# Shaping a minibinder against an acyl-CoA thioester hydrolase

An exposed strand edge, a neighbouring helix and the loops around them form the surface that this binder covers. The target is an acyl-CoA thioester hydrolase from Gammaproteobacteria, and the minibinder has 63 residues.

Target sequence: MSTLPPTRGPASLDALQALYPMIVARKVQWGDMDALSHVNNVTYFRYLEDVRLGVMEQLGIFPRLFHEGTGLVIADASCRYKAPVVYPDTLHIGVRVTLLGEDKIVFHYALFSEHMQRVAAEAETTQVCVSPQTGRKVAMPAWFREALAALT

Starting binder: MSLIDQLLQEALRRLEEAGISSEAYGRISVSVWREDGEIVLEVRYFAFDGRLLYRSPFRFPDR

Co-folded model of the target and the binder:
């Protein structure tokens, strides 16, 4: 088996909006590109972090979650690269979450390229609620789960 | 920023220094778990066809 079949995904921004409750736009910077003239694959994880933190702030979760003593740690992160992104471009990053059990939040991301009119990358990050004092898993506060419901 | 978040960023930086992140297609995967009193963070890079191209575990004392 030499190649995987093309993955179906949103073929337009409208289709992306139908699948993701929140979309965050980010302009690609010339400095994001590596010597091979496309966005460095590691840079995508910075895009994911920025979007995730912005969503948490927009939903009123930060700084409240930190103030109330619930920590979040990453257990897994992955990014699948489907087409190289090159400057100039704007990435429309669709965000959706899956709540697993009492303590895990999976963020799902689709990075839609305005220039190419296709999803250029897909990603997931898994965050686990912990006590910052003990490092042990703790249940999501009910208000935190409720705030995230809009993205499920 | 938690210690694990810092380790993730360091692992991604080392992957970039190794040049593996320059391929146009593929998948980067990072997992964190505990093993024998250590925190293990493992970075993997897969080719577009699913072949594992690179794997690097990083091990740190469990606090």
């Amino acid at each position: 088996m030499s190649t995987l079949p093309p993955t179906r995904g949103p073929a337009s921004l409208d289709a992306l909006q139908a699948l993701y409750p929140m979309i965050v736009a980010r302009k690609v910077q010339w400095g994001d590109m590596d010597a091979l003239s496309h966005v460095n694959n590691v840079t995508y994880f910075r895009y994911l972090e920025d979007v995730r933190l912005g969503v948490m702030e927009q939903l009123g979760i930060f700084p409240r979650l930190f103030h109330e003593g619930t920590g979040l740690v990453i257990a897994d992160a992955s990014c699948r690269y489907k087409a190289p992104v090159v400057y100039p471009d704007t990435l429309h990053i669709g965000v959706r979450v899956t709540l697993l059990g009492e303590d895990k939040i999976v963020f799902h991301y689709a990075l839609f390229s305005e220039h190419m009119q296709r999803v250029a990358a897909e990603a997931e990050t898994t965050q686990v609620c912990v006590s910052p004092q003990t490092g042990r898993k703790v249940a999501m506060p009910a208000w935190f789960r409720e705030a995230l419901a809009a993205l499920t | 920023m938690s210690l694990i978040d810092q380790l993730l960023q360091e692992a991604l930086r080392r992957l970039e220094e190794a040049g593996i992140s320059s391929e146009a297609y593929g998948r980067i995967s990072v997992s964190v778990w505990r093993e024998d009193g250590e925190i293990v963070l493992e970075v993997r890079y897969f080719a577009f066809d699913g072949r594992l191209l690179y794997r690097s575990p990083f091990r740190f004392p469990d606090r």

The binder's first strand pairs with the target's, with G26, I28, V30 and V32 making backbone hydrogen bonds to target Y81, C79, A77 and A75, respectively. Its first helix and the following loop lie alongside. Throughout, residues belong to the binder unless marked as the target's.

All structures and binding effects here are computed, not measured. Each design is built on and compared with the reference, the best design so far, which at first is the starting binder.

## D5E+L8R+S21A

Q: Does D5E+L8R+S21A undermine what the reference already does well?

A: Yes, predicted binding falls sharply, and no reliable pose emerges. In the reference, helix residue L8 rests on target I74, D5 grazes the same area, and loop residue S21 hydrogen-bonds to target N40 and N41. Charging a nonpolar contact or removing the serine hydroxyl could each be costly.

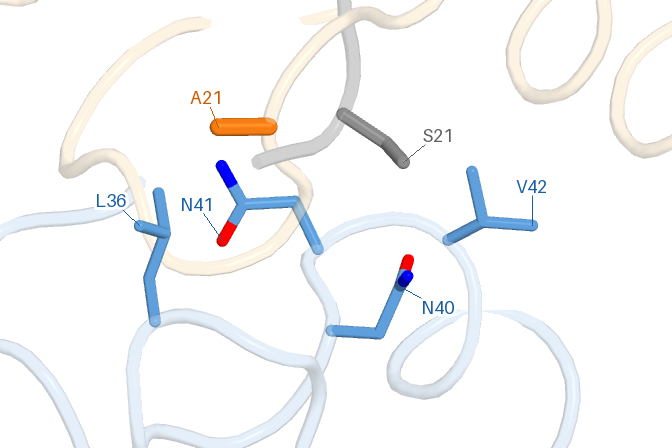
S21A near target N40 and N41, with the old side chain gray, the new one orange and target residues blue. The close-ups each come from a single predicted structure, whose polar contacts are dashed; the discussion ignores those that don't recur across predictions.

## L12M+V30K

Q: After L12M+V30K, does the binder bind more or less avidly?

A: Far less avidly, the prediction suggests, and its placement becomes uncertain. Beforehand, helix residue L12 leans on target V42 and F45, and V30 pairs with target A77. Lysine may bring charge into a nonpolar seam, though methionine could share the blame.

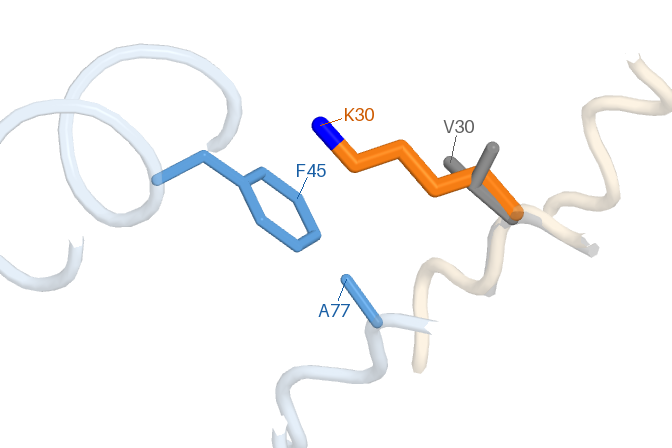
V30K beside target F45 and A77.

## Y25I

Q: Will the target be bound less tightly after Y25I?

A: No, far more tightly by prediction, and this becomes the reference. The loop tyrosine lies against target K82, A83 and P84, whereas isoleucine only brushes target N41 and Y81. Meanwhile, Q9 gains contact with target V42, and S22 a backbone hydrogen bond to target N41. The smaller side chain may let the loop and helix settle better.

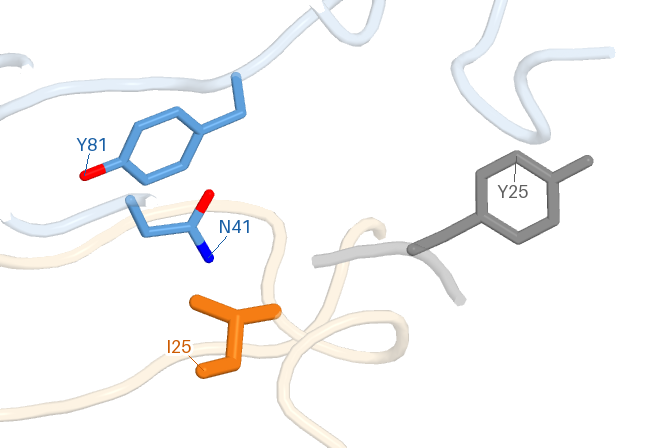
Y25I with target N41 and Y81.

## R27E+S29Y+F48W

Q: Does R27E+S29Y+F48W undermine the reference's hold?

A: Yes, severely in the prediction, leaving no trustworthy pose. In the reference, strand residues R27 and S29 meet target R80 and S78, while loop residue F48 skims target Y81. The larger aromatics might crowd the interface, but no single cause can be identified.

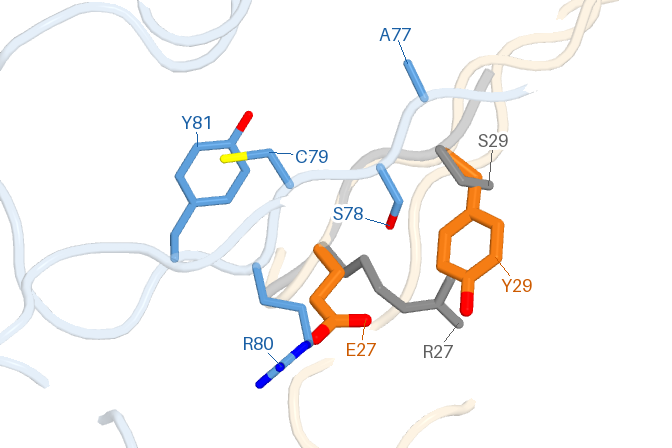
R27E+S29Y along target A77 to Y81.

## R27D+S29I

Q: After R27D+S29I, is binding more or less avid?

A: Less avid, as modelled, with a different pose. D27 keeps arginine's contact with target R80, adds a salt bridge to it and reaches target K82. Position 29 moves from target S78 to R80. An attractive charge pair does not guarantee a better interface overall.

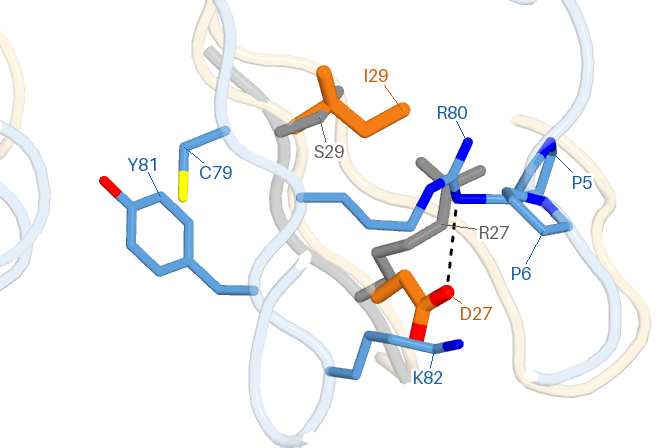
R27D+S29I near target R80, Y81 and K82.

## P57V

Q: Will the target be held less tightly after P57V?

A: No, predicted binding is about equally tight, so the reference stays. Neither residue at this third-strand position keeps contact with the target. Elsewhere, L12 gains packing against target V42, while S29 loses it against target S78.

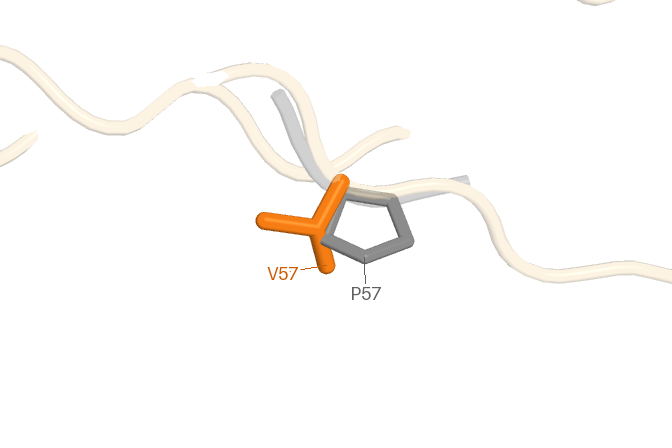
P57V, with no target residue close enough to draw.

## L8P+I28L

Q: Does L8P+I28L undermine what the reference does well?

A: Yes, the predicted loss is large. L8 covers target V42 and F45, while proline contacts target N40 and V42 and leaves the aromatic ring. L28 preserves the strand pairing and the contacts with target F45 and Y81, but Q9, S22 and V32 lose interactions. Proline's tendency to disrupt helices makes it the likelier culprit, though it is not tested alone.

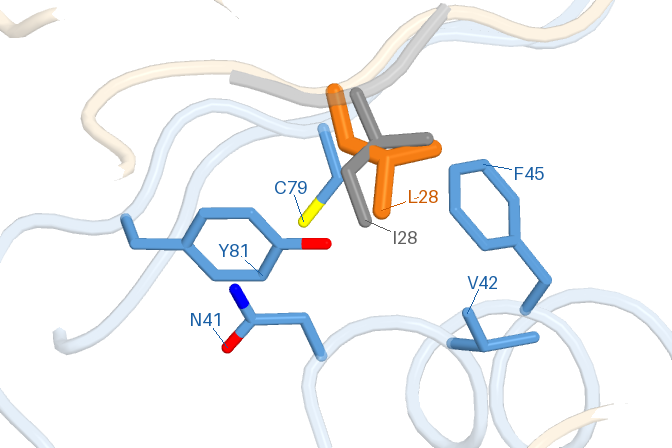
I28L among target N41, F45, C79 and Y81.

## Q9A+I25N+S29E

Q: After Q9A+I25N+S29E, does the binder bind more or less avidly?

A: Much less avidly, by computation. Alanine gives up Q9's contact with target V42, N25 only skims target Y81 and K82, and E29 meets target S78 more loosely than serine does. The pose shifts, with L12 replacing L8 on target V42 and F45. Losing the nonpolar residue at 25 may help unseat the binder.

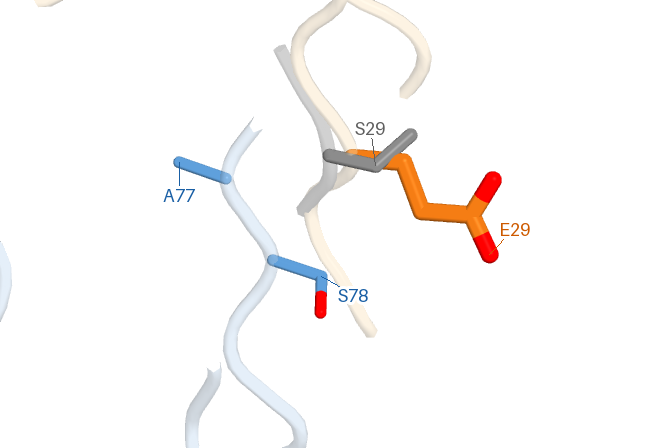
S29E opposite target A77 and S78.

## L7S+I28M+P57V

Q: Will the target be bound less tightly after L7S+I28M+P57V?

A: No, tighter binding is predicted, and all three changes enter the reference. M28 retains isoleucine's contacts with target F45, C79 and Y81 and also reaches target N41. V30 settles against target A77, and D5 no longer sits near the like charge of target E49. Positions 7 and 57 make no lasting target contact but could act indirectly, so methionine cannot take sole credit.

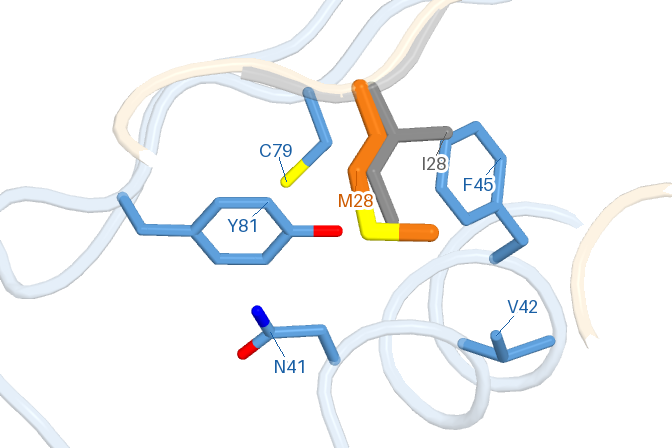
I28M among target N41, F45, C79 and Y81.

## S31T

Q: Does S31T undermine the reference's grip?

A: No, it keeps pace in the prediction, and is not carried forward. Both side chains offer a hydroxyl from the strand, and both residues hydrogen-bond to target D76. The extra methyl group seems to add little.

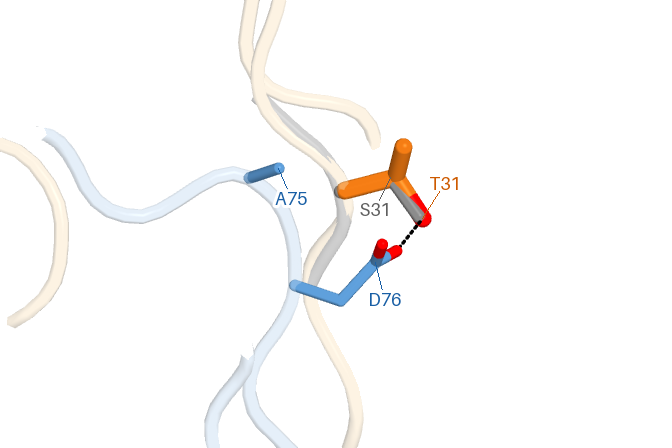
S31T beside target A75 and D76.

## L12D+M28R

Q: After L12D+M28R, is the target bound more or less avidly?

A: Far less avidly, as computed, with no dependable pose. In the reference, L12 lightly meets target N40 and V42, while M28 nestles among target N41, F45 and Y81. Both changes introduce charge, and burying arginine in that largely aromatic site is plausibly expensive.

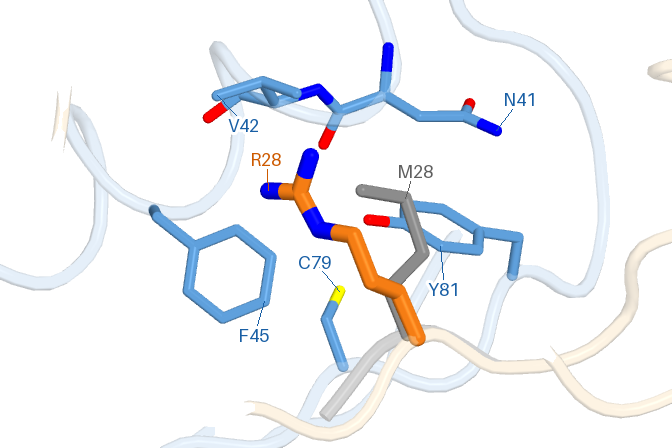
M28R with target N41, F45, C79 and Y81.

## L8V

Q: Will the target be held less tightly after L8V?

A: Yes, predicted binding weakens. Valine still touches target V42 and F45, but V30 loses its packing against target A77. This lone change shows that leucine suits the position better, perhaps because it reaches farther and is more comfortable in a helix.

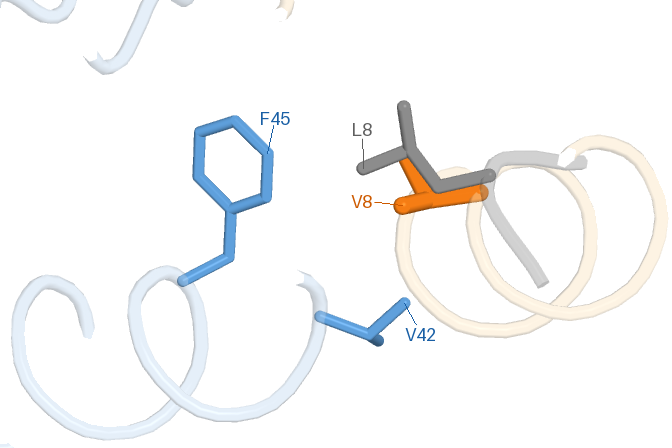
L8V against target V42 and F45.

## M28I+Y45F

Q: Does M28I+Y45F undermine what the reference already achieves?

A: No, it builds on it in the prediction and becomes the reference. The restored I28 has the same target partners as methionine, and binder position 45, on the second strand, stays off the interface. L12 replaces Q9 against target V42, while S22 and S29 lose interactions. These contacts do not explain the gain; removing the tyrosine hydroxyl might improve the binder's own packing.

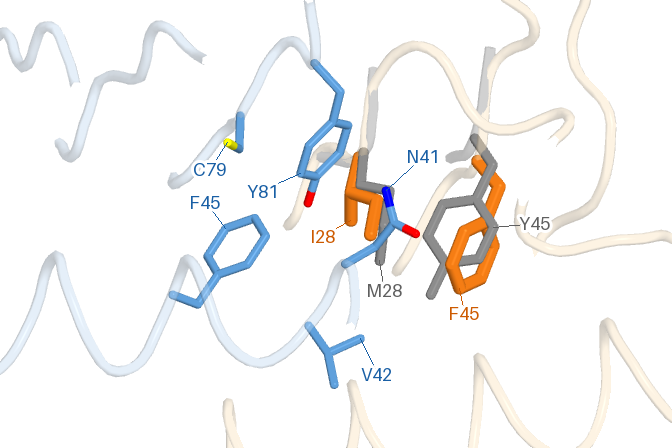
M28I+Y45F, shown with target N41, F45 and Y81.

## I25V+R34V

Q: After I25V+R34V, is binding more or less avid?

A: Apparently neither; predicted binding looks unchanged, and the reference stays. V25 touches target Y81 more lightly than isoleucine, and strand position 34 loses a faint contact with target G135. S22 regains its backbone hydrogen bond to target N41. A smaller branched side chain seems acceptable at 25.

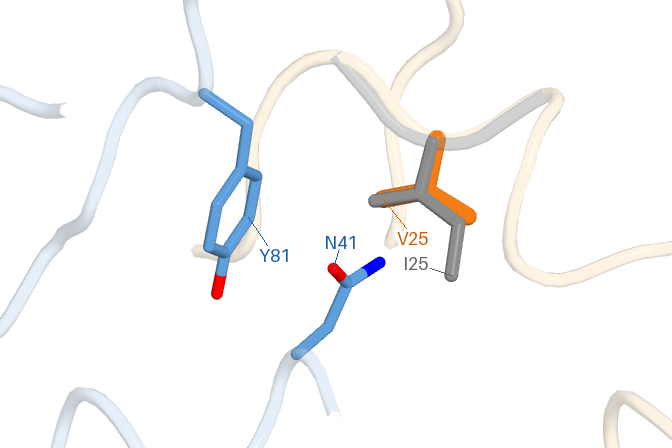
I25V near target N41 and Y81.

## L12G+E23D+V30M

Q: Will the target be bound less tightly after L12G+E23D+V30M?

A: No, about equally tightly as modelled, and none is kept. Glycine nearly abandons target V42, but loop residue D23 still meets target L36, M30 still pairs with target A77, and S22 regains its bond to target N41. Leucine at 12 appears dispensable in this setting.

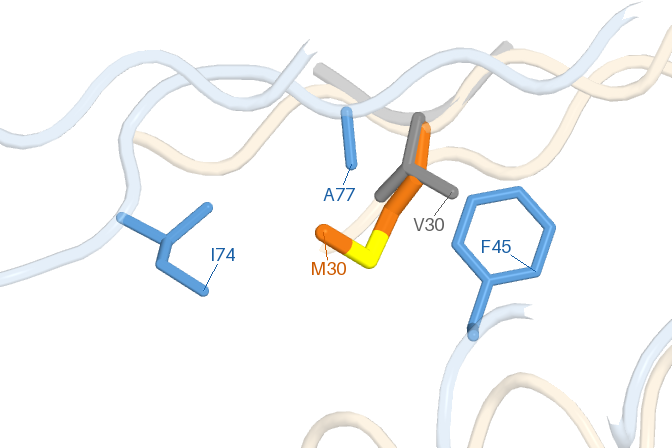
V30M with target F45, I74 and A77.

## Q9M+S29Q+F48M

Q: Does Q9M+S29Q+F48M undermine the reference's hold?

A: No, predicted binding keeps pace, and the reference stands. Before and after, the contacts are glancing: position 9 with target V42, 29 around target S78, and 48 with target Y81. That may explain the tolerance, even though D5 approaches the like-charged target E49.

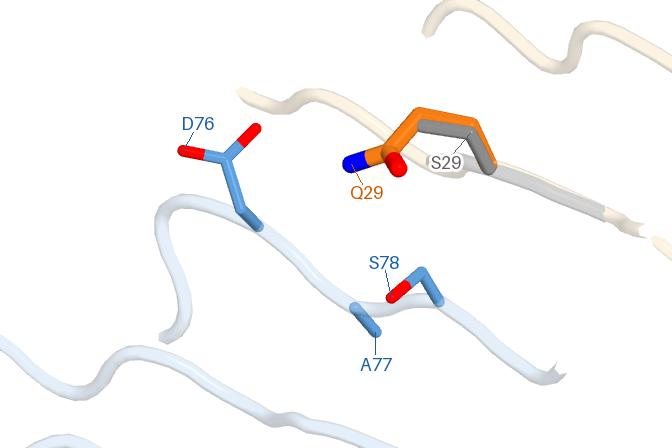
S29Q across from target D76, A77 and S78.

## V32K

Q: After V32K, does the binder bind more or less avidly?

A: Neither, by prediction, so valine stays. Lysine loses the packing against target A75 but preserves the backbone hydrogen bond to it. At this end of the pairing, the backbone probably matters more than the side chain.

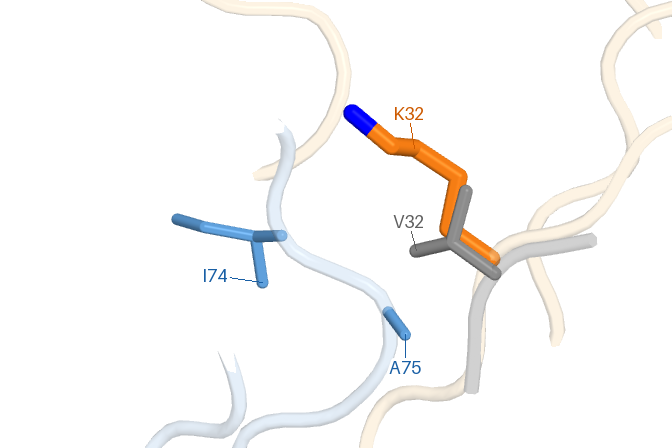
V32K beside target I74 and A75.

## I4T+R27F

Q: Will the target be held less tightly after I4T+R27F?

A: Yes, it is expected to be held less tightly. Threonine loses the helix's contact between I4 and target I74. F27 keeps arginine's partner, target R80, and spreads onto target S78 and C79, while V30 gains packing against target A77. The lost nonpolar contact may outweigh those additions.

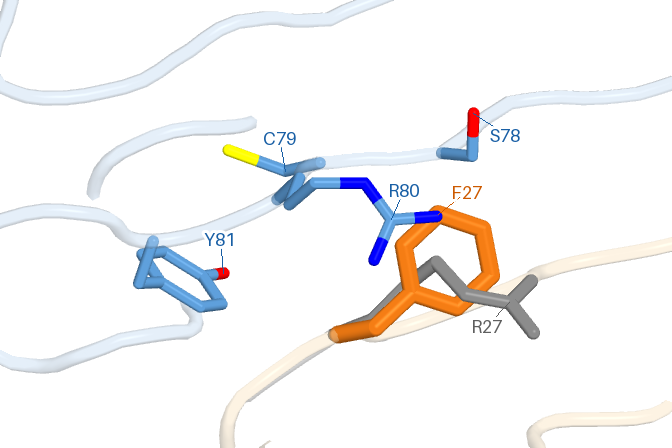
R27F over target S78, C79 and R80.

## R27Y

Q: Does R27Y undermine what the reference does well?

A: No, it keeps pace in the prediction without replacing the reference. Tyrosine extends from target R80 across target C79 and S78, hydrogen-bonding to the latter. V30 gains packing against target A77, while I28 loses target N41. Tolerance of a ring here points toward I4T as the previous design's problem, although tyrosine's extra bond makes the comparison imperfect.

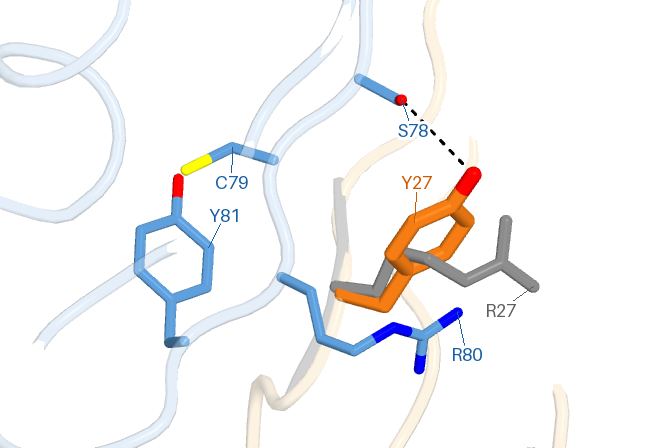
R27Y over target S78, C79 and R80.

## L7S+Y25I+Y45F+P57V

The best design overall is the reference reached with M28I+Y45F. With position 28 back at isoleucine, it differs from the start by L7S+Y25I+Y45F+P57V. It is predicted to bind far better than the start, with a confidently modelled interface.

Final binder: MSLIDQSLQEALRRLEEAGISSEAIGRISVSVWREDGEIVLEVRFFAFDGRLLYRSVFRFPDR

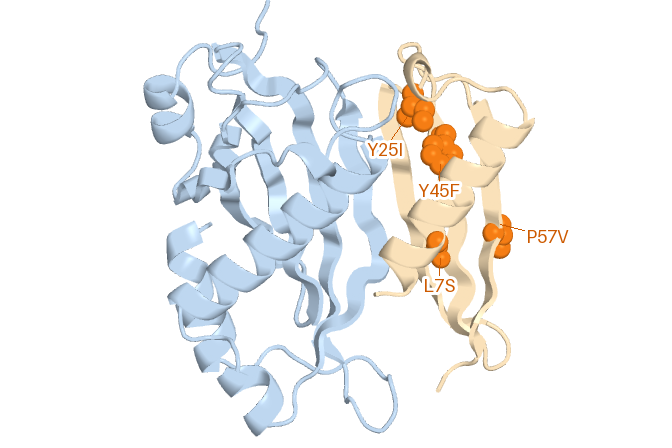
The final complex, with the target pale blue, the binder pale orange and side chains that differ from the start as orange spheres.

## What this target wants from a binder

The predictions favor a strand whose backbone at 26, 28, 30 and 32 pairs with target Y81, C79, A77 and A75. Position 28 should present isoleucine or methionine to target F45 and Y81, and serine or threonine at 31 can bond to target D76. In the preceding loop, isoleucine in place of tyrosine at 25 gives the clearest single gain, and valine also appears to serve.

On the helix, they favor leucine at 8 against target V42 and F45, and probably isoleucine at 4 against target I74. In the final model, D5 adds a salt bridge to target R46.

They disfavor valine at 8. With less certainty, because the changes come in groups, they also warn against proline at 8, positive charge at 8, 28 or 30, and asparagine at 25. Both designs with an acid at 27 fare worse, despite the nearby target R80, so a promising local contact seems useful only if the helix and strand stay seated together.